Q: How can a small helical protein grip a surface that mixes positive charges with exposed hydrocarbon? That is the problem posed by this target, a YhbY-family RNA-binding protein from Amygdalobacter, or possibly one domain of it.

The target sequence is MTSKQRAFLIKLSHTLQANCQIGKAGLVEGNLQQLDAMLDKTELVKANVLPTFDTDLRDLANEIAKDIKAEVVIVIGRKIVFYRHSKELAKKGKALVLPR

The starting minibinder, 89 residues long, is DIIIIIIYKIIYLEERLRRYKEEYERLEREYDRIENEINNDKNRDNNEEKKEELDRLTYELERIERFGYRRLRRRLRRFRRILYIIILA

Predicted starting complex, target first:
């Protein structure tokens, strides 16, 4: 992901709702499956890490992104923004078009 | 005395970490305030200026997190672990 592409995704994320919660269990199968499905539907997901999960959020974000083959766009406070291209959305002509 | 030196490094790192954490939290509250204004603002004419401020705050928060706060947390954990090992020995 280029710096220009990342800047574009960051701008889109500012008004995005944090509709995915990461609890004390962290990287359990349920959270990853939910995040995976949301990325297929929207490509850009903002997740909230609950206060009871006290960890290095950048390391957590990178571990999650590796597991679901997504990109970490930004970590702000306890929120993590993920991006992953969705072939399903691309087939419908609704995939995000990233700048070059 | 190596134990005393490690304790002083821990105290020093804790003070620096507190200052970075306070600045990060101040900027995060400002980010949250502006985000709420956009979501609740009936006048959309100035929302682009607010989005630009959110963008600026985002890069500032990341800078503090990556190049200050996160680095110091890792160093502090390392020194605390060393002290714990020495005390157990």
């Amino acid at each position: 992901m280029t710096s220009k592409q990342r800047a574009f995704l960051i701008k889109l994320s500012h008004t995005l709702q944090a509709n995915c919660q990461i609890g004390k269990a962290g990287l359990v199968e349920g959270n990853l499956q939910q995040l995976d499905a949301m990325l297929d539907k929207t490509e850009l997901v903002k997740a909230n890490v609950l206060p009871t999960f006290d960890t290095d959020l950048r390391d957590l974000a990178n571990e999650i992104a590796k597991d679901i083959k997504a990109e970490v766009v930004i970590v702000i406070g306890r929120k993590i923004v993920f991006y992953r291209h969705s072939k399903e959305l691309a087939k419908k002509g609704k995939a995000l078009v990233l700048p070059r | 005395d190596i134990i005393i030196i490690i304790i002083y490094k821990i105290i020093y790192l804790e003070e620096r970490l507190r200052r970075y954490k306070e600045e990060y939290e101040r900027l995060e509250r400002e980010y949250d305030r502006i985000e709420n204004e956009i979501n609740n603002d009936k006048n959309r004419d100035n929302n682009e200026e607010k989005k630009e401020e959110l963008d600026r705050l985002t890069y500032e928060l990341e800078r503090i997190e990556r190049f200050g706060y996160r680095r110091l947390r890792r160093r502090l954990r390392r020194f605390r672990r060393i002290l714990y090992i020495i005390i157990l020995a």

A: The binder has to cover nonpolar patches while giving charged and polar groups a partner or access to water. Its two helices face target helix residues such as Arg6, Ile10, Lys11, His14 and Arg58, along with the strand residues Ile74 and Ile76. All structures and effects on binding here come from computation, not experiment.

Q: Each trial edits the binder and is compared with the running best, initially the starting design. What does Asn39Met + Asp55Thr do? Asn39 grazes target Gln17, while Asp55 forms a salt bridge with target Lys11 and hydrogen bonds with target His14.

A: Predicted binding is stronger, and this becomes the running best. Met39 packs against target Thr15. Thr55 keeps the His14 hydrogen bonds and adds contact with target Ile10, while binder Glu48 picks up Lys11. Added nonpolar contact probably helps, though neither edit is tested alone.

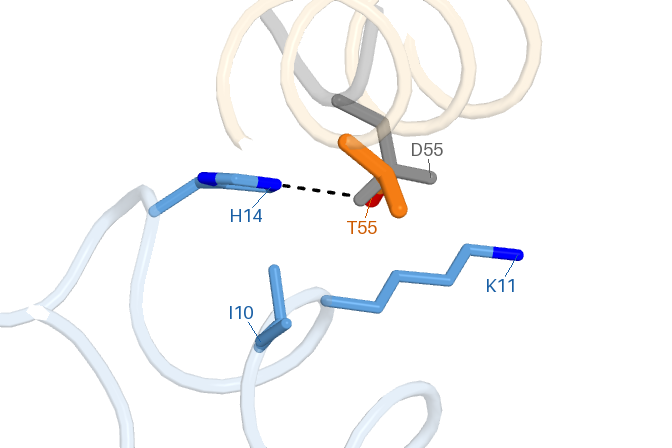
Asp55Thr is shown near target Ile10, Lys11 and His14, with the old side chain gray, the new one orange and target residues blue. These views use one predicted model apiece and draw its polar contacts as dashes; the description keeps to bonds found in a majority of the models.

Q: What about Glu35Gln + Glu52Gln + Glu62Pro? Glu35 pairs with target Lys46, Glu52 with target Lys11, and Glu62 with target Arg6 and Arg58.

A: Predicted binding is far weaker, and the edits are dropped. No reliable bound arrangement emerges. Three negative partners for a positive surface vanish together, and proline, lacking a backbone NH, may also disrupt the second helix.

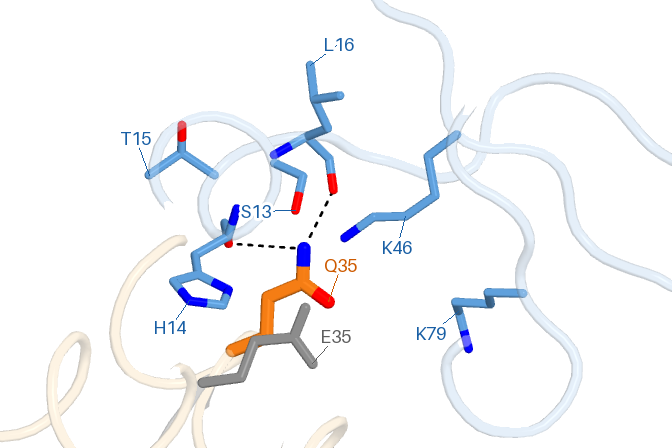
Glu35Gln is shown near target His14, Lys46 and Lys79.

Q: And Lys51Leu + Arg66Glu? Lys51 lies against target Lys11, and Arg66 against the like-charged target Arg58.

A: The pair is predicted to be neutral and is not kept. Leu51 touches both Lys11 and target His14. Glu66 forms a salt bridge with Arg58, but binder Glu65 loses its own, so one ion pair may simply replace another.

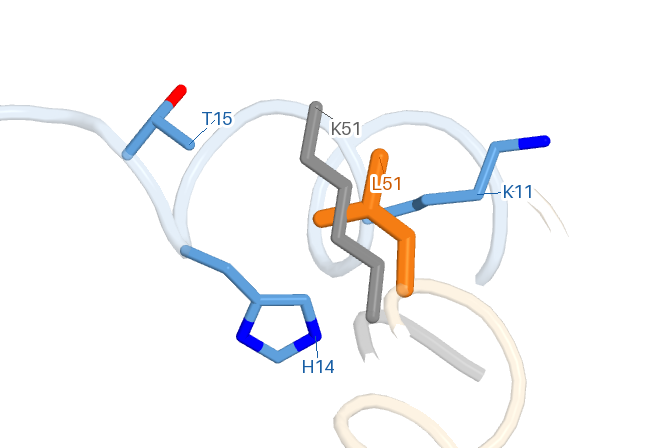
Lys51Leu is shown beside target Lys11, His14 and Thr15.

Q: How does Tyr31Arg + Thr58Ile + Arg66Gln fare? Tyr31 hydrogen bonds to target His14 and covers target Ile76. Thr58 meets target Ile10, Ile74 and Ile76, and Arg66 adjoins target Arg58.

A: The predicted effect is strongly negative, so the running best stands. The complex is too uncertain to read contacts from. Arginine may be a poor substitute for a ring over Ile76, and isoleucine may crowd position 58, but the causes cannot be separated.

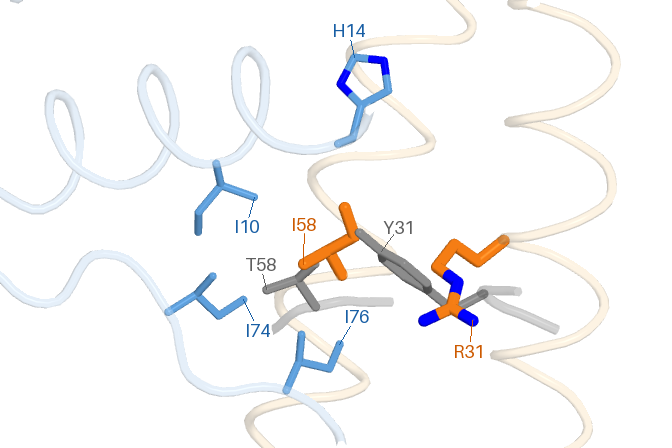
Thr58Ile and Tyr31Arg are shown with target Ile10, His14, Ile74 and Ile76.

Q: What comes of Glu28Tyr + Leu54Met + Arg74His? Glu28 only brushes target Gly77, Leu54 rests on target His14, and binder Arg74 has no lasting contact.

A: This design is predicted to bind more tightly and becomes the running best. Tyr28 lies over target Ile76 and Gly77, Met54 stays on His14, and His74 remains out of contact. A flat ring suits the exposed backbone of a glycine, which is a plausible but unproven source of the gain.

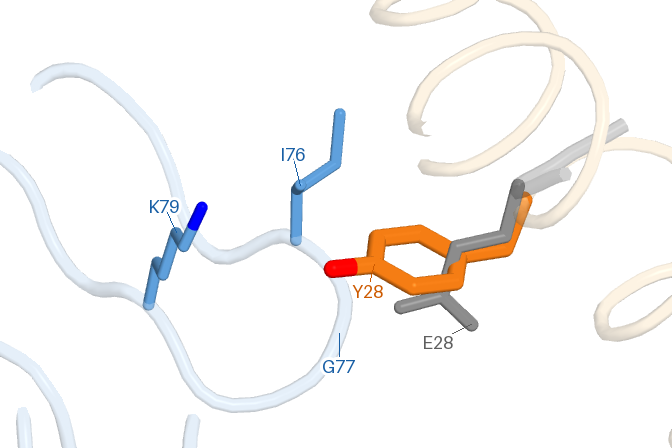
Glu28Tyr is shown with target Ile76, Gly77 and Lys79.

Q: Consider Tyr24Phe + Glu48Gln + Met54Phe. Tyr24 hydrogen bonds to the backbone of target Gly77, Glu48 pairs with target Lys11, and Met54 touches target His14.

A: The combination is computed to be highly unfavorable and is discarded. It yields no trustworthy placement of the binder. Losing a hydroxyl, losing a charge and putting a rigid ring beside His14 could each contribute.

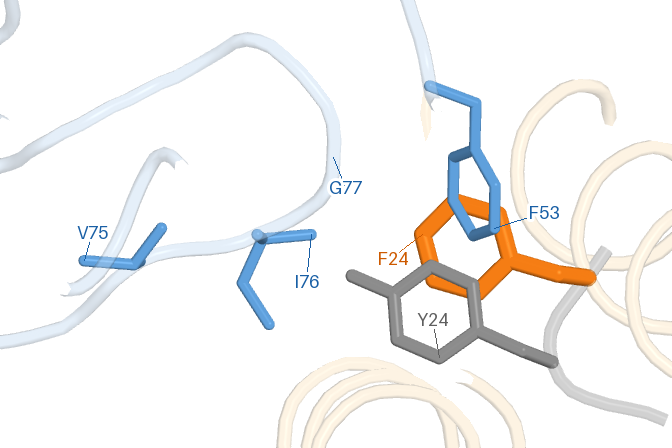
Tyr24Phe is shown near target Val75, Ile76 and Gly77.

Q: What happens with Met39Ala + Lys42Ile + Arg73Val? Met39 leans on target Thr15, which Lys42 only skims, and Arg73 just reaches target Asp56.

A: Predicted binding is about the same, and nothing is carried forward. None of the new residues holds a contact. This suggests that the Met39 contact is dispensable, even though it arrived with an improvement.

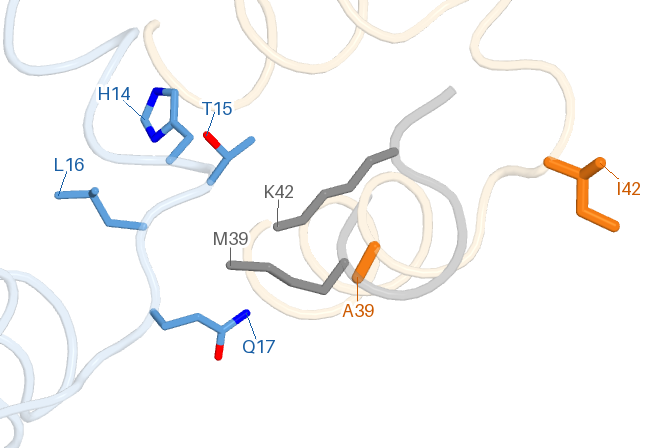
Met39Ala and Lys42Ile are shown near target Thr15 and Gln17.

Q: And Ile5Tyr + Tyr28Glu + Lys51Leu? Ile5 has no stable target contact, Tyr28 covers target Ile76 and Gly77, and Lys51 touches target Lys11.

A: The predicted effect is negligible, leaving the running best in place. Tyr5 finds no partner, Glu28 grazes target Gly77 and Arg78, and Leu51 again adds target His14. Either the ring at 28 matters little, or another edit offsets its loss.

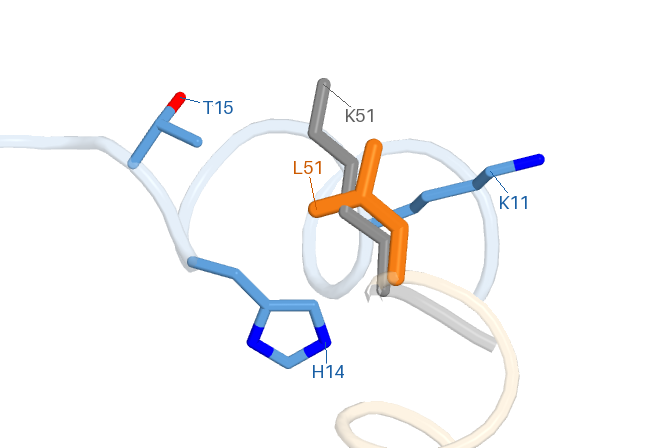
Lys51Leu is shown with target Lys11, His14 and Thr15.

Q: What of Glu48Gln + Glu62Lys + Arg73Thr? Glu48 and Glu62 form salt bridges with target Lys11 and Arg6 respectively, and Arg73 lightly touches target Asp56.

A: The design is predicted to bind much more weakly and is set aside. Lys62 reaches target Ile74 but puts a positive charge near Arg6. Gln48 and Thr73 hold no contacts, and binder Lys51 and Glu52 also let go of Lys11. Repulsion combined with lost ion pairs is the likely reason.

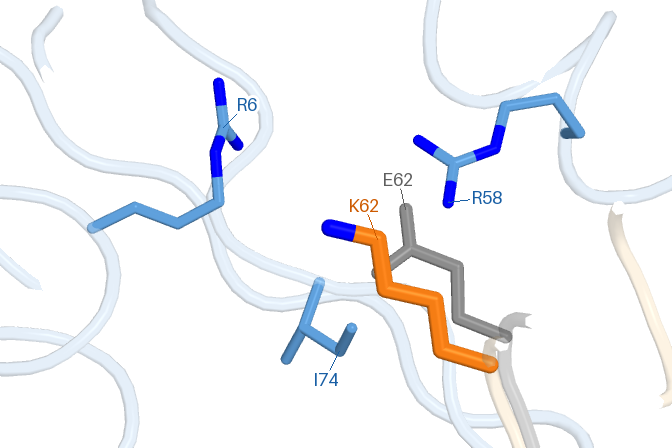
Glu62Lys is shown with target Arg6, Arg58 and Ile74.

Q: How about Leu13Gly + Lys51Leu + Tyr69Ile? Lys51 sits against target Lys11, while Leu13 and Tyr69 make no steady contact.

A: The set is predicted to be beneficial, giving a new running best. Leu51 spans Lys11 and target His14, and Gly13 and Ile69 stay out of contact. Leucine can pack against lysine's hydrocarbon stem without repelling its charge. Yet the same edit appeared in two neutral trials, so the contacts alone do not explain this gain.

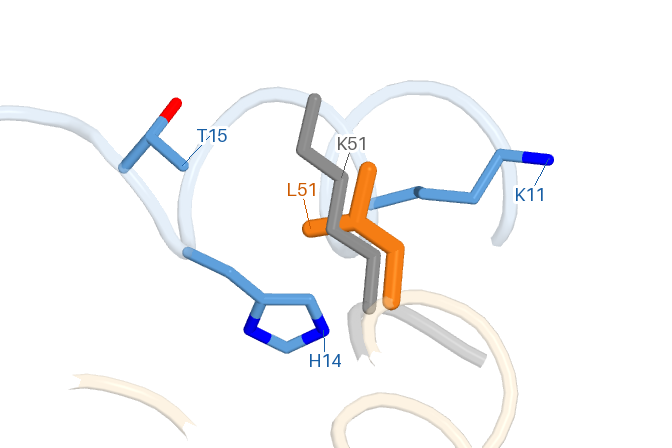
Lys51Leu is shown alongside target Lys11, His14 and Thr15.

Q: What does Tyr24Leu + Glu65Tyr do? Tyr24 hydrogen bonds to target Gly77. Glu65 pairs with target Arg58 but is also near the negative target Asp56.

A: Predicted binding is weaker, so neither edit stays. Leu24 loses touch with the target. Tyr65 hydrogen bonds to Asp56 and lies against Arg58, but the salt bridges to Arg58 from both position 65 and binder Glu62 are gone. Those losses and the missing Gly77 bond probably outweigh the new contact.

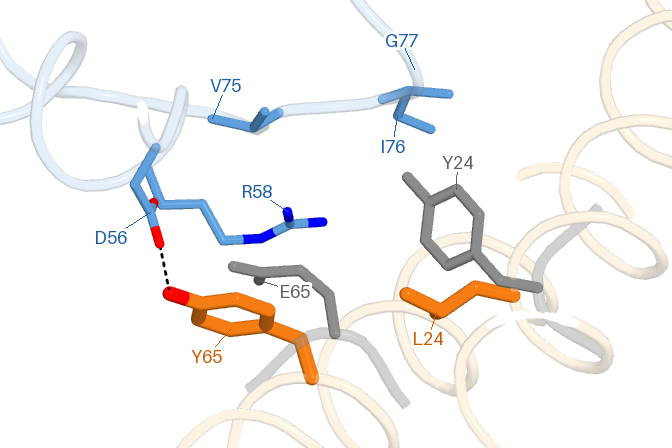
Glu65Tyr and Tyr24Leu are shown with target Asp56, Arg58 and Gly77.

Q: And Tyr28Trp + Glu35Lys + Leu51Glu? Tyr28 covers target Ile76 and Gly77, Glu35 skims target His14 and Lys46, and Leu51 spans target Lys11 and His14.

A: Predicted binding hardly changes, and the running best remains. Trp28 covers the same residues, while Lys35 and Glu51 only brush His14. Binder Glu48 loses its bridge to Lys11 as small contacts appear elsewhere. These positions seem tolerant, although opposing effects could cancel.

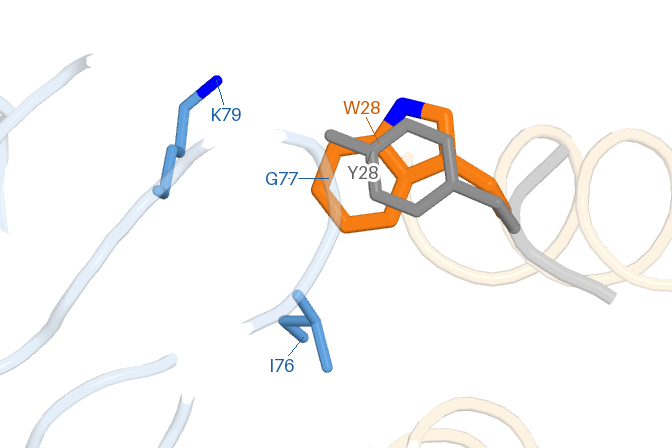
Tyr28Trp is shown with target Ile76, Gly77 and Lys79.

Q: What follows from Glu35Ser + Leu51Val, starting from those same Glu35 and Leu51 contacts?

A: This pair is predicted to be neutral and is not adopted. Ser35 grazes target His14, and the shorter Val51 keeps only target Lys11. Binder Glu48 again loses its salt bridge, and Thr55 leaves target Ile10, suggesting that neither contact is essential.

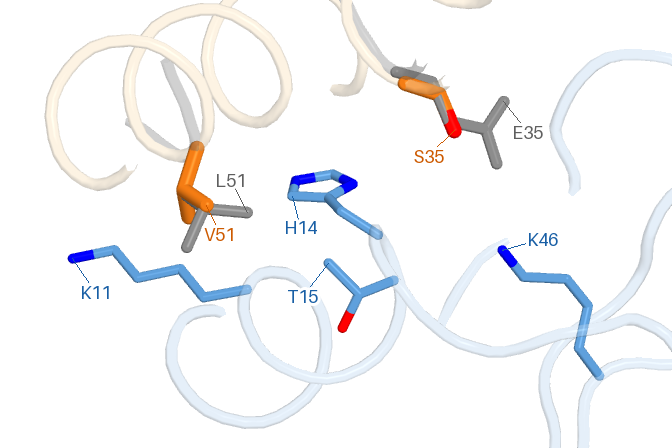
Leu51Val and Glu35Ser are shown with target Lys11, His14 and Lys46.

Q: What about Met54Leu + Thr58Phe + Tyr59Val? Met54 touches target His14, Thr58 touches target Ile10 and Ile74, and Tyr59 rests on Ile10.

A: These edits are predicted to be deleterious and are left behind. Leu54 keeps His14, and Phe58 reaches Ile10, His14, Ile74 and target Ile76. However, Val59 and binder Thr55 lose Ile10, and binder Leu51 loses target Lys11. The bulky ring may displace its neighbors, or losing Tyr59 may be the real cost.

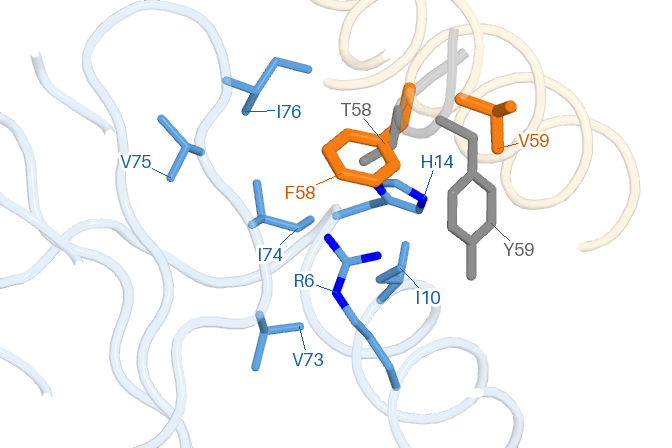
Thr58Phe and Tyr59Val are shown with target Ile10, His14, Ile74 and Ile76.

Q: How does Thr58Ala + Arg66Glu + Arg77Met turn out? Thr58 meets target Ile10 and Ile74, Arg66 lies against target Arg58, and binder Arg77 has no steady partner.

A: The predicted effect is positive, and this becomes the running best. Ala58 touches target Ile76, and binder Tyr24 settles against target Gly77, though a few other contacts lapse. Glu66 only grazes Arg58, and Met77 has no partner. A small residue at 58 may let the helix seat better, and less positive charge may help, although Arg66Glu was earlier part of a neutral pair.

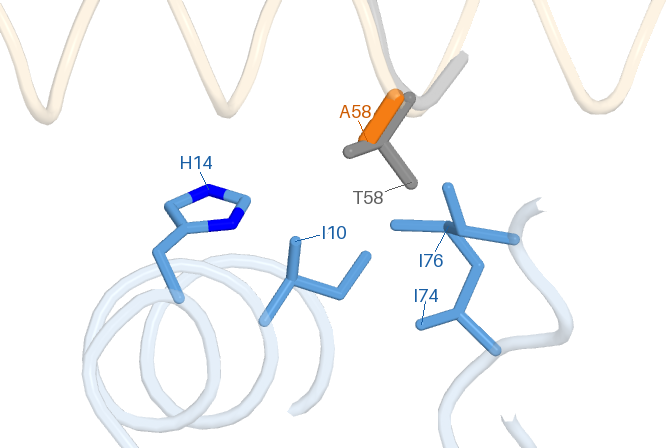
Thr58Ala is shown with target Ile10, His14, Ile74 and Ile76.

Q: And Asp1Ser + Asn46Asp + Glu65Asp? None of these residues has a stable target contact in the running best.

A: Predicted binding is essentially unchanged, so the edits are not kept. The replacements make no lasting contacts either, which probably explains the indifference.

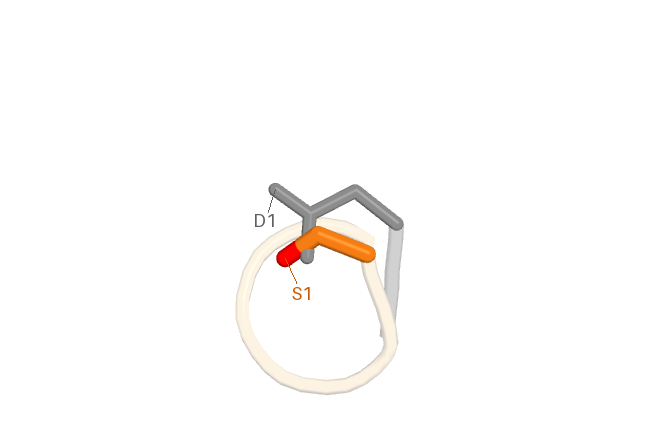
Asp1Ser is shown, with no target residue close enough to draw.

Q: What does Glu37Gln + Tyr84Phe + Ile86Leu do? These residues also lack steady target contacts.

A: The predicted effect is neutral, and the running best stands. The new side chains stay out of the interface, where such conservative changes presumably matter little.

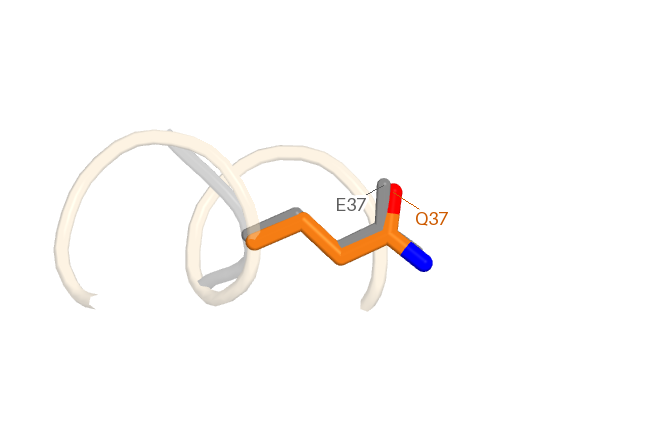
Glu37Gln is shown, with no target residue near enough to appear.

Q: Which design is best overall?

A: It is the one reached with Thr58Ala + Arg66Glu + Arg77Met. It also carries Asn39Met + Asp55Thr, Glu28Tyr + Leu54Met + Arg74His, and Leu13Gly + Lys51Leu + Tyr69Ile. It is predicted to bind far more tightly than the start, with a confidently modelled interface.

Its sequence is DIIIIIIYKIIYGEERLRRYKEEYERLYREYDRIENEIMNDKNRDNNEEKLEEMTRLAYELERIEEFGIRRLRHRLMRFRRILYIIILA

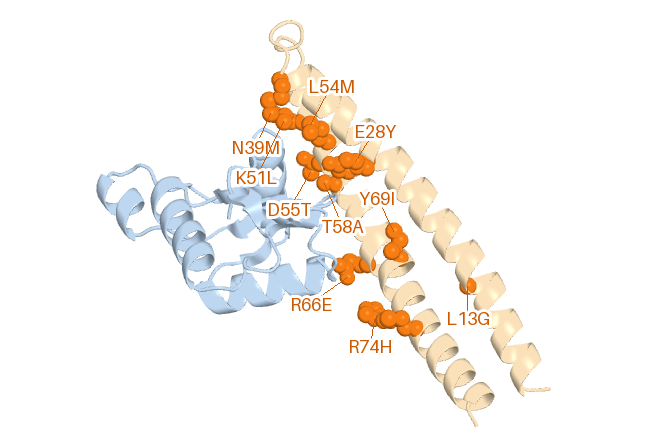
The whole final complex is shown with the target pale blue, the binder pale orange and side chains that differ from the start as orange spheres.

Q: What does this target want from a binder?

A: The predictions favor a nonpolar center with hydrogen bonds and matched charges around it, though grouped edits make each assignment an inference. On the first helix, Tyr24 bonds to the backbone of target Gly77, and Tyr31 bonds to target His14 while covering target Ile76. On the second, Met54 and Thr55 hold His14, a small Ala58 meets Ile76, and Tyr59 covers target Ile10.

At the edges, the predictions favor acidic residues facing the target's positive groups: Glu62 for Arg6, and Glu48 and Glu52 for Lys11, although the Glu48 bridge can lapse without apparent cost. Binder Arg70 pairs with target Asp56 and Asp59, and Arg73 with Asp56, though Arg70 is never varied and Arg73 seems replaceable. Positions 28, 35, 39 and 51 also appear tolerant.

The predictions argue against replacing the tyrosines at 24, 31 or 59, enlarging position 58, putting proline or a positive charge at 62, and removing several acidic partners at once.